User: The target is the flavin prenyltransferase UbiX from Eubacteriales: MRIILGITGASGAVYGITLLEQLKLSGIETHLILSPWAAKTIALETRWTPEQVMALASYSYTANDLAAPVASGSFMHQGMVIAPCSMKTLASIAWGYSDNLITRAADVTIKERRPLILMIRETPLSAIHLENMLKLARLGVIIMPPVPSFYQHPETIEDLVLQTTGRVLDLLGIENSLVKRWGGTR

The starting design is a 92-residue minibinder: SKGLTPEQHAAEIQRLEDQLDVYTEEARAAEGSEEGQLEVKAKLDKIEVEILAAPETMEELEGLGRMFDDAFLLVIKLLMQAIRAKAAAEGQ

This is the structural model for those sequences.
């Protein structure tokens, strides 16, 4: 199973890094693309270096590598996640402005009708932000801000990040125990 | 770092913020002009390199990043509106 992961320059690089770690633990072949903004954010916001994050993936690319296999519709994969997804990246995808590897891979993912999940990390949201999100939602793109689920009784920041990560794995059809399952009959 | 004093560094961050404000106003002034929006887009692409190099804290990066993203989203919206308006006029 192959998953493309884009990490862009919104605060919350921990969401992308934690997802990458969980995909690795699940034995998933990961194709990581870091934007230049993400590399800066990782260095300033986390204990990781961009190089350490790239080493977690099966394959890694810089956002300038437009010849990479992930830019092609013939590269078979089962989904793409952008976590976190910046407002610039959202706009670029919404308008088909595929000027880097992340937005190119996202555009191809939509065209090939494969799952695309955007972890939006921005508040408050402007009308322009909402218009771009609506446009992509109408194309079947999953817009998934990391909204806490308090009924799971999180005690730490890590608990919140893991519940969001587990929700992403559920949307990709990847078996996990990160999300407390609501029984429905109880 | 680059031999900048704290005051010189703060002035560089402020200069980039001021330049982004200028580009935002240029985008507004170029409303209805595809060529004008493409010119502002090129300026945003160029300043992006400086914005990635300058910040030394997450606060500085997030502040410049939000301003850059706001300017970029405005340019893309106005560019697409100009393209649509031109197509409608030519279809008449």
């Amino acid at each position: 199973m192959r998953i493309i992961l884009g990490i862009t320059g919104a605060s919350g690089a921990v969401y992308g890094i934690t997802l990458l770690e969980q995909l690795k633990l699940s034995g998933i072949e990961t194709h990581l693309i870091l934007s230049p903004w993400a590399a800066k954010t990782i260095a300033l916001e986390t204990r990781w270096t961009p190089e350490q994050v790239m080493a977690l993936a099966s394959y890694s690319y810089t956002a300038n590598d437009l010849a990479a296999p992930v830019a092609s519709g013939s590269f078979m994969h089962q989904g793409m996640v952008i976590a976190p997804c910046s407002m610039k990246t959202l706009a670029s995808i919404a308008w088909g402005y595929s000027d880097n590897l992340i937005t190119r891979a996202a555009d191809v993912t939509i065209k090939e009708r494969r799952p695309l999940i955007l972890m939006i990390r921005e508040t408050p949201l402007s009308a322009i932000h909402l218009e771009n999100m609506l446009k992509l939602a109408r194309l079947g793109v999953i817009i998934m801000p990391p909204v806490p689920s308090f009924y799971q009784h999180p005690e730490t920041i890590e608990d919140l990040v893991l519940q969001t990560t587990g929700r992403v794995l559920d949307l990709l059809g990847i078996e996990n125990s990160l999300v407390k399952r609501w029984g429905g009959t109880r | 770092s680059k031999g900048l004093t704290p005051e010189q560094h703060a002035a560089e961050i402020q200069r980039l913020e001021d330049q982004l404000d200028v580009y935002t106003e240029e985008a507004r002034a170029a409303e209805g002009s595809e060529e004008g929006q493409l010119e502002v887009k090129a300026k945003l692409d160029k300043i992006e390199v400086e914005i990635l190099a300058a910040p030394e804290t997450m606060e500085e990066l997030e502040g410049l990043g939000r301003m850059f993203d706001d300017a970029f989203l405005l340019v893309i919206k106005l560019l697409m509106q100009a393209i649509r308006a031109k197509a409608a006029a030519e279809g008449q």

Where does it sit on the target?

Model: Binder helices 2 and 3 and the loop between them cover a site running from the target's Pro36, Trp37 and Lys40, past Lys88, to Trp95 and Tyr97. The structures and effects I describe are all model-based predictions, untested by experiment.

User: Does Asp69Val improve the binder's affinity?

Model: No, predicted affinity is steady. Asp69, on binder helix 3, rests against the target's Lys88, and valine keeps that contact while also reaching Met87. Elsewhere, binder Met58 trades the target's Ser11 for Glu45, and binder Glu62 loses its salt bridge to target Arg121. Gains and losses may cancel, and the starting design stays.

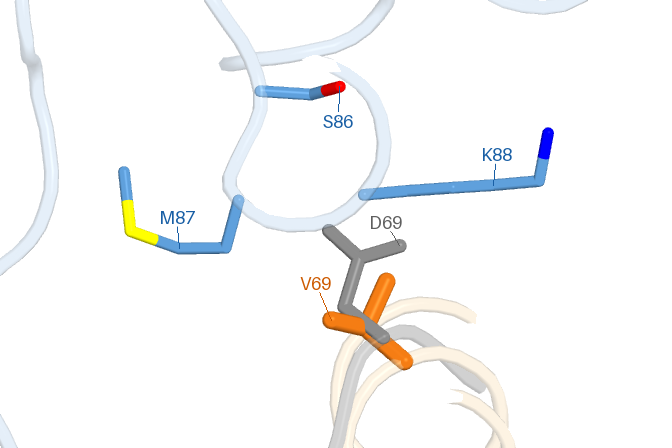
Binder change Asp69Val, with the old side chain gray, the new one orange, and target residues Ser86, Met87 and Lys88 blue. In every panel, a dashed line is a polar contact in that particular model; the discussion ignores those that don't recur across predictions.

User: Suppose Phe72Trp is introduced. What happens to binding?

Model: It is predicted to improve. Phe72, on binder helix 3, lies against the target's Lys88 and Tyr97. Tryptophan keeps both contacts and adds a hydrogen bond to target Ser92, though binder Met58 slips off target Leu44. The likely advantage is a broad aromatic ring with an NH donor, which phenylalanine lacks. This mutant becomes the best design so far.

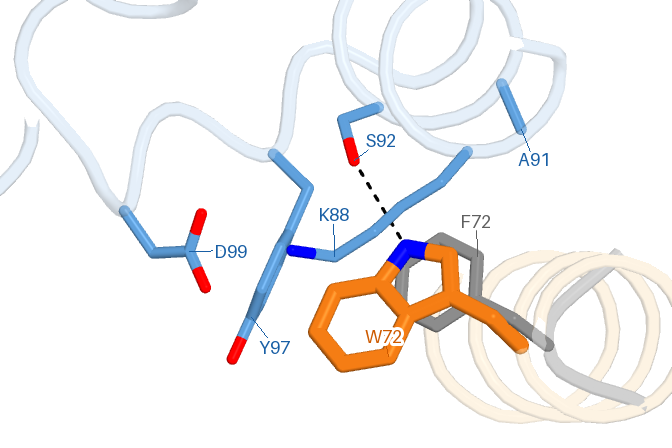
Phe72Trp among the target's Lys88, Ala91, Ser92, Tyr97 and Asp99.

User: Would Glu62Trp tighten or loosen the grip on the target?

Model: Loosen it, by the prediction. Glu62, on binder helix 3, forms a salt bridge with the target's Arg121. Tryptophan gives that up and leans on target Ser11, which binder Met58 stops touching. A bulky neutral ring seems a poor exchange for the charge pair, so glutamate stays.

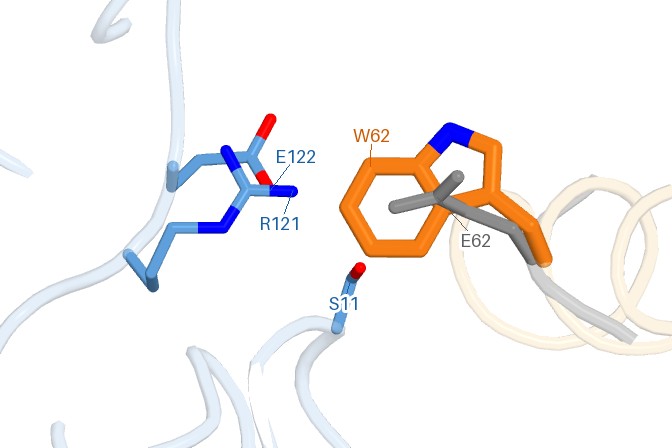
Glu62Trp beside the target's Ser11, Arg121 and Glu122.

User: Does Ala53Lys raise the affinity?

Model: No, computed affinity is about the same. Either side chain at this spot on binder helix 2 only grazes the target's Lys40, which probably explains why extra length and charge matter little. Binder Met58 regains target Leu44 without evident benefit, and the change is not kept.

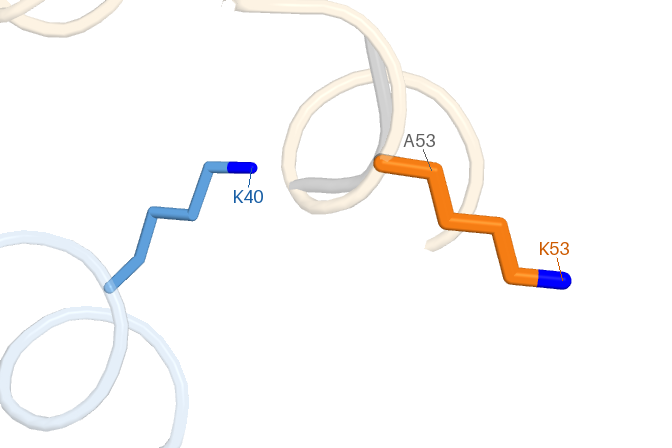
Ala53Lys near the target's Lys40.

User: What happens to binding with Leu52Tyr?

Model: It is expected to weaken. Leu52, on binder helix 2, nestles against the target's Pro36 and Trp37, and its backbone hydrogen-bonds to target Lys40. Tyrosine still meets both rings, but the backbone bond passes to binder Ala53. The hydrogen bonds from binder Glu48 to target Trp37 and from binder Trp72 to target Ser92 also go. The larger side chain may shift how the binder sits, and leucine stays.

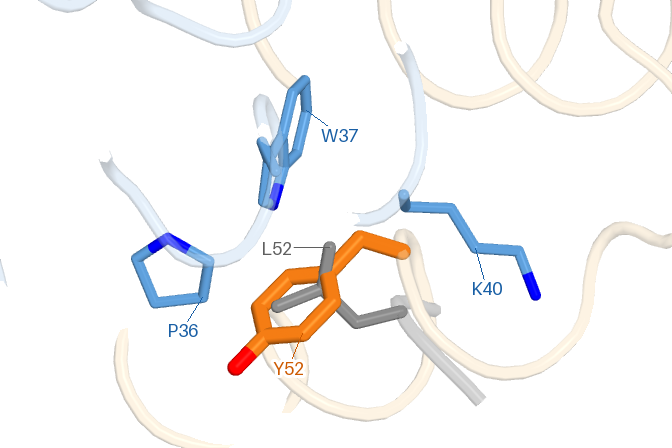
Leu52Tyr with the target's Pro36, Trp37 and Lys40.

User: Would Leu52Arg tighten or loosen the grip?

Model: Loosen it greatly, in the model. Arginine also lies against the target's Pro36 and Trp37, and the backbone bond to target Lys40 again moves to binder Ala53. Binder Lys41 loses a salt bridge to target Asp99, and binder Trp72 its bond to target Ser92. A long, charged side chain probably suits this nonpolar patch poorly, so the change is dropped.

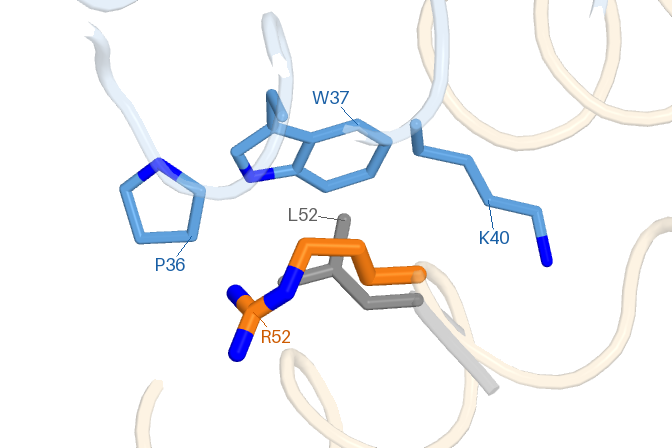
Leu52Arg with the target's Pro36, Trp37 and Lys40.

User: Does Trp72Asn improve affinity?

Model: No, predicted affinity drops. Asparagine still touches the target's Lys88 but loses tryptophan's contact with Tyr97 and hydrogen bond to Ser92. Binder Lys41 also loses its hydrogen bond to target Tyr97, and binder Glu48 its salt bridge to target Lys88. Asparagine can donate hydrogen bonds, but apparently lacks the reach and surface needed here. Tryptophan stays.

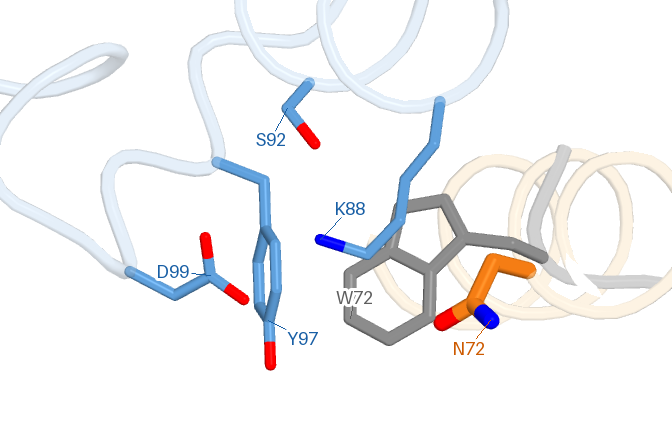
Trp72Asn among the target's Lys88, Ser92, Tyr97 and Asp99.

User: Suppose the binder carries Leu52Ala. How does binding respond?

Model: It is predicted to weaken sharply. Alanine loses leucine's contact with the target's Pro36 and only brushes Trp37 and Lys40. Binder Ala53 again takes over the backbone bond. Binder Met58 gains target Leu44 and Glu45, while binder Lys77 leaves target Trp95. With smaller, aromatic and charged replacements all faring worse, this patch seems to favor a medium-sized aliphatic side chain, and leucine is kept.

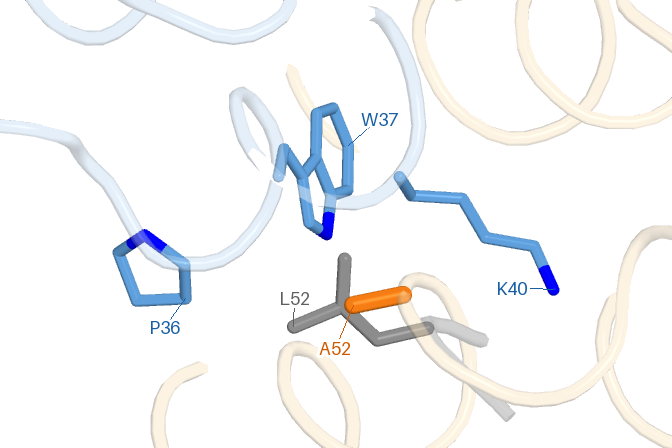
Leu52Ala with the target's Pro36, Trp37 and Lys40.

User: Would Lys41Tyr make the grip tighter or looser?

Model: Far looser, as modelled. Lys41, on binder helix 2, lies along the target's Tyr97, hydrogen-bonds to it and forms a salt bridge with target Asp99. Tyrosine still touches Tyr97 but loses that hydrogen bond, and meets Asp99 with a hydrogen bond in place of the charge pair. Binder Met58 gains target Glu45, but binder Glu48 loses its salt bridge to target Lys88, and binder Trp72 its bond to target Ser92. The rigid ring may disturb its surroundings. Lysine stays.

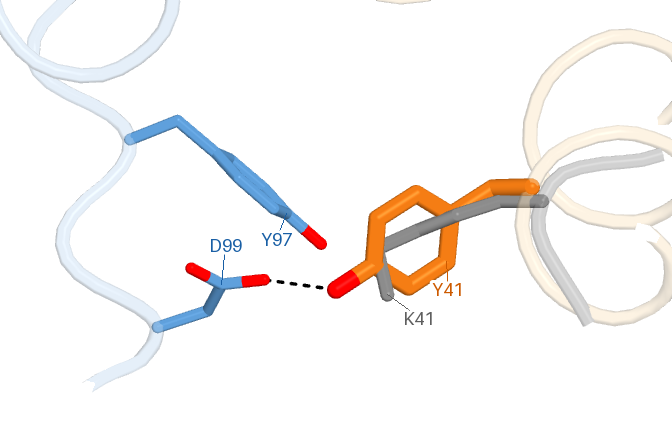
Lys41Tyr beside the target's Tyr97 and Asp99.

User: Is affinity any higher with Pro55Ala?

Model: Yes, predicted affinity improves. In the binder's loop between helices 2 and 3, both proline and alanine hydrogen-bond through the backbone to the target's Lys40. The gains come nearby: binder Leu52 now presses on target Lys40, and binder Met58 on target Leu44 and Glu45. Removing proline's constraint may let these neighbors settle closer. This mutant, which also carries Trp72, is now the best design so far.

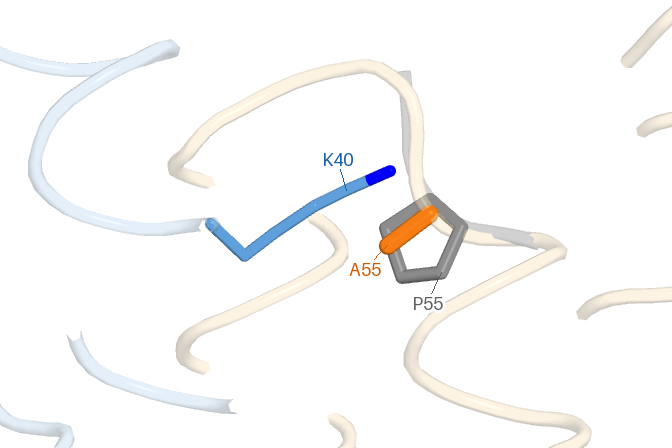
Pro55Ala near the target's Lys40.

User: What would Lys41Ala do to binding?

Model: Little at all, by the prediction. Alanine scarcely reaches the target's Tyr97 and loses lysine's bonds to it and to Asp99. Binder Glu48 loses its polar links to target Trp37 and Lys88, and binder Phe68 also leaves Lys88. In possible compensation, binder Asp69 hydrogen-bonds to the backbone of target Met87, and binder Ile76 meets target Ala91 and Ser92. Lysine stays, but it looks dispensable, suggesting that tyrosine's penalty comes from its bulk or shape more than from the missing charge.

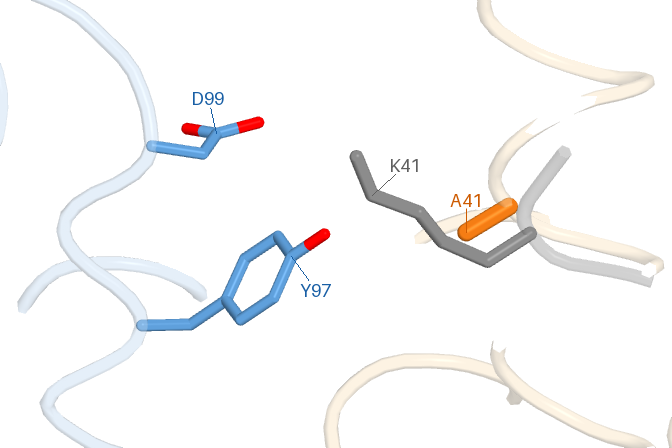
Lys41Ala beside the target's Tyr97 and Asp99.

User: Does Glu62Lys tighten or loosen the hold?

Model: It loosens the predicted hold. Glutamate touches the target's Ser11 and pairs with Arg121, whereas lysine finds no lasting partner. Binder Met58 also loses target Ser11, and binder Gln81 loses target Trp95. Since both neutral tryptophan and positive lysine fare worse, a negative charge facing Arg121 is probably what counts. Glutamate is kept.

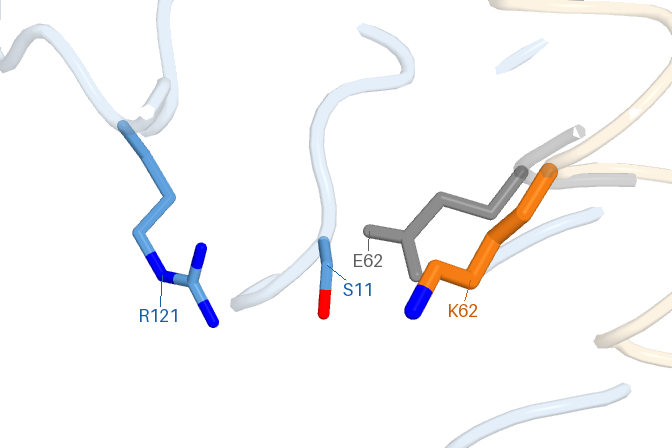
Glu62Lys beside the target's Ser11 and Arg121.

User: Does Met80Val improve affinity?

Model: No, modelled affinity holds level. Methionine and valine, on binder helix 3, both rest against the target's Trp95, so a shorter nonpolar side chain seems sufficient. Binder Lys41 loses its hydrogen bond to target Tyr97 at no apparent cost. The change is not carried forward.

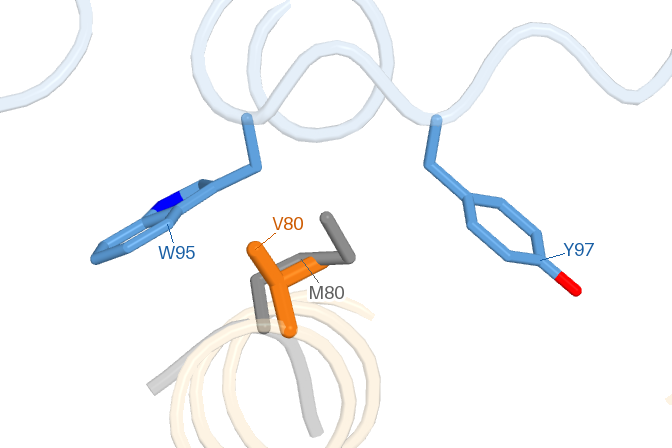
Met80Val with the target's Trp95 and Tyr97.

User: Suppose Ala55Trp is introduced. What becomes of binding?

Model: It is expected to weaken greatly. Alanine's backbone bonds to the target's Lys40, but this mutant cannot be placed reliably on the target, so its contacts offer no explanation. Perhaps the binder's loop has no room for so large a ring in the original arrangement. Alanine stays.

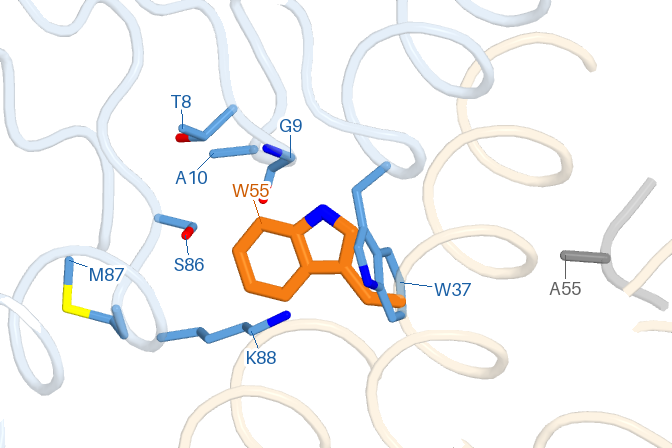
Ala55Trp laid onto the earlier design's pose, with target residues including Ala10, Trp37, Met87 and Lys88.

User: Would Leu73Tyr tighten or loosen the grip?

Model: Tighten it, according to the prediction. Leu73, on binder helix 3, touches the target's Met87, Ala91 and Ile128. Tyrosine gives up Met87, keeps the others and extends to target Trp95 and Asn132. Binder Asp69 gains a hydrogen bond to the backbone of target Lys88, while binder Ile76 leaves target Trp95. A longer, aromatic side chain with a polar tip plausibly fills this partly polar surface better. The change is kept.

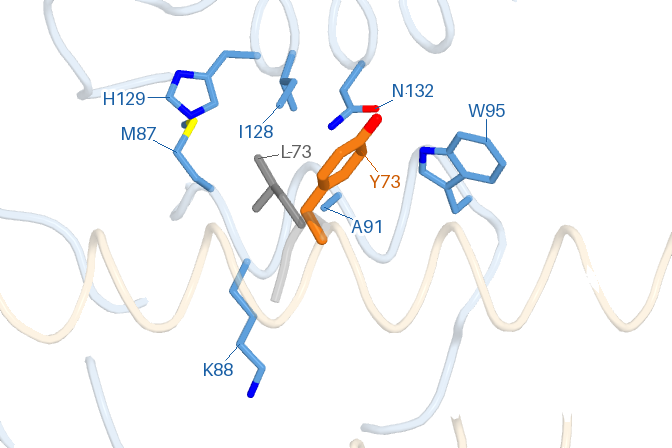
Leu73Tyr among target residues including Met87, Ala91, Trp95, Ile128 and Asn132.

User: Which design is best overall?

Model: The one combining Pro55Ala, Phe72Trp and Leu73Tyr. It is predicted to bind far better than the start, and its interface is modelled with confidence.

Its sequence is: SKGLTPEQHAAEIQRLEDQLDVYTEEARAAEGSEEGQLEVKAKLDKIEVEILAAAETMEELEGLGRMFDDAWYLVIKLLMQAIRAKAAAEGQ

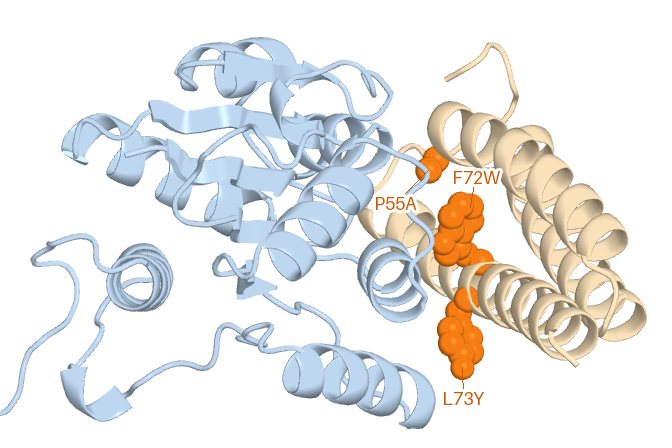
The whole final complex, with the target pale blue, the binder pale orange, and the binder's changed side chains Ala55, Trp72 and Tyr73 as orange spheres.

User: What does this target want from a binder?

Model: The predictions favor large aromatics on binder helix 3: tryptophan at 72, against the target's Lys88 and Tyr97 and bonded to Ser92, and tyrosine at 73, spanning the target's Ala91, Trp95, Ile128 and Asn132. They also favor leucine at binder position 52 against target Pro36 and Trp37, a small alanine at loop position 55 by target Lys40, and an acidic side chain at 62 facing target Arg121. The binder's Glu48, Ile51, Leu61 and Phe68 surround target Trp37 too, though no mutant tests them directly.

The binder tolerates Lys41Ala, Ala53Lys, Asp69Val and Met80Val individually, without predicted gain. The predictions argue against bulky rings at binder positions 41 and 55, a small polar residue at 72, removing the negative charge at 62, and replacing Leu52 with something tiny, aromatic or positively charged.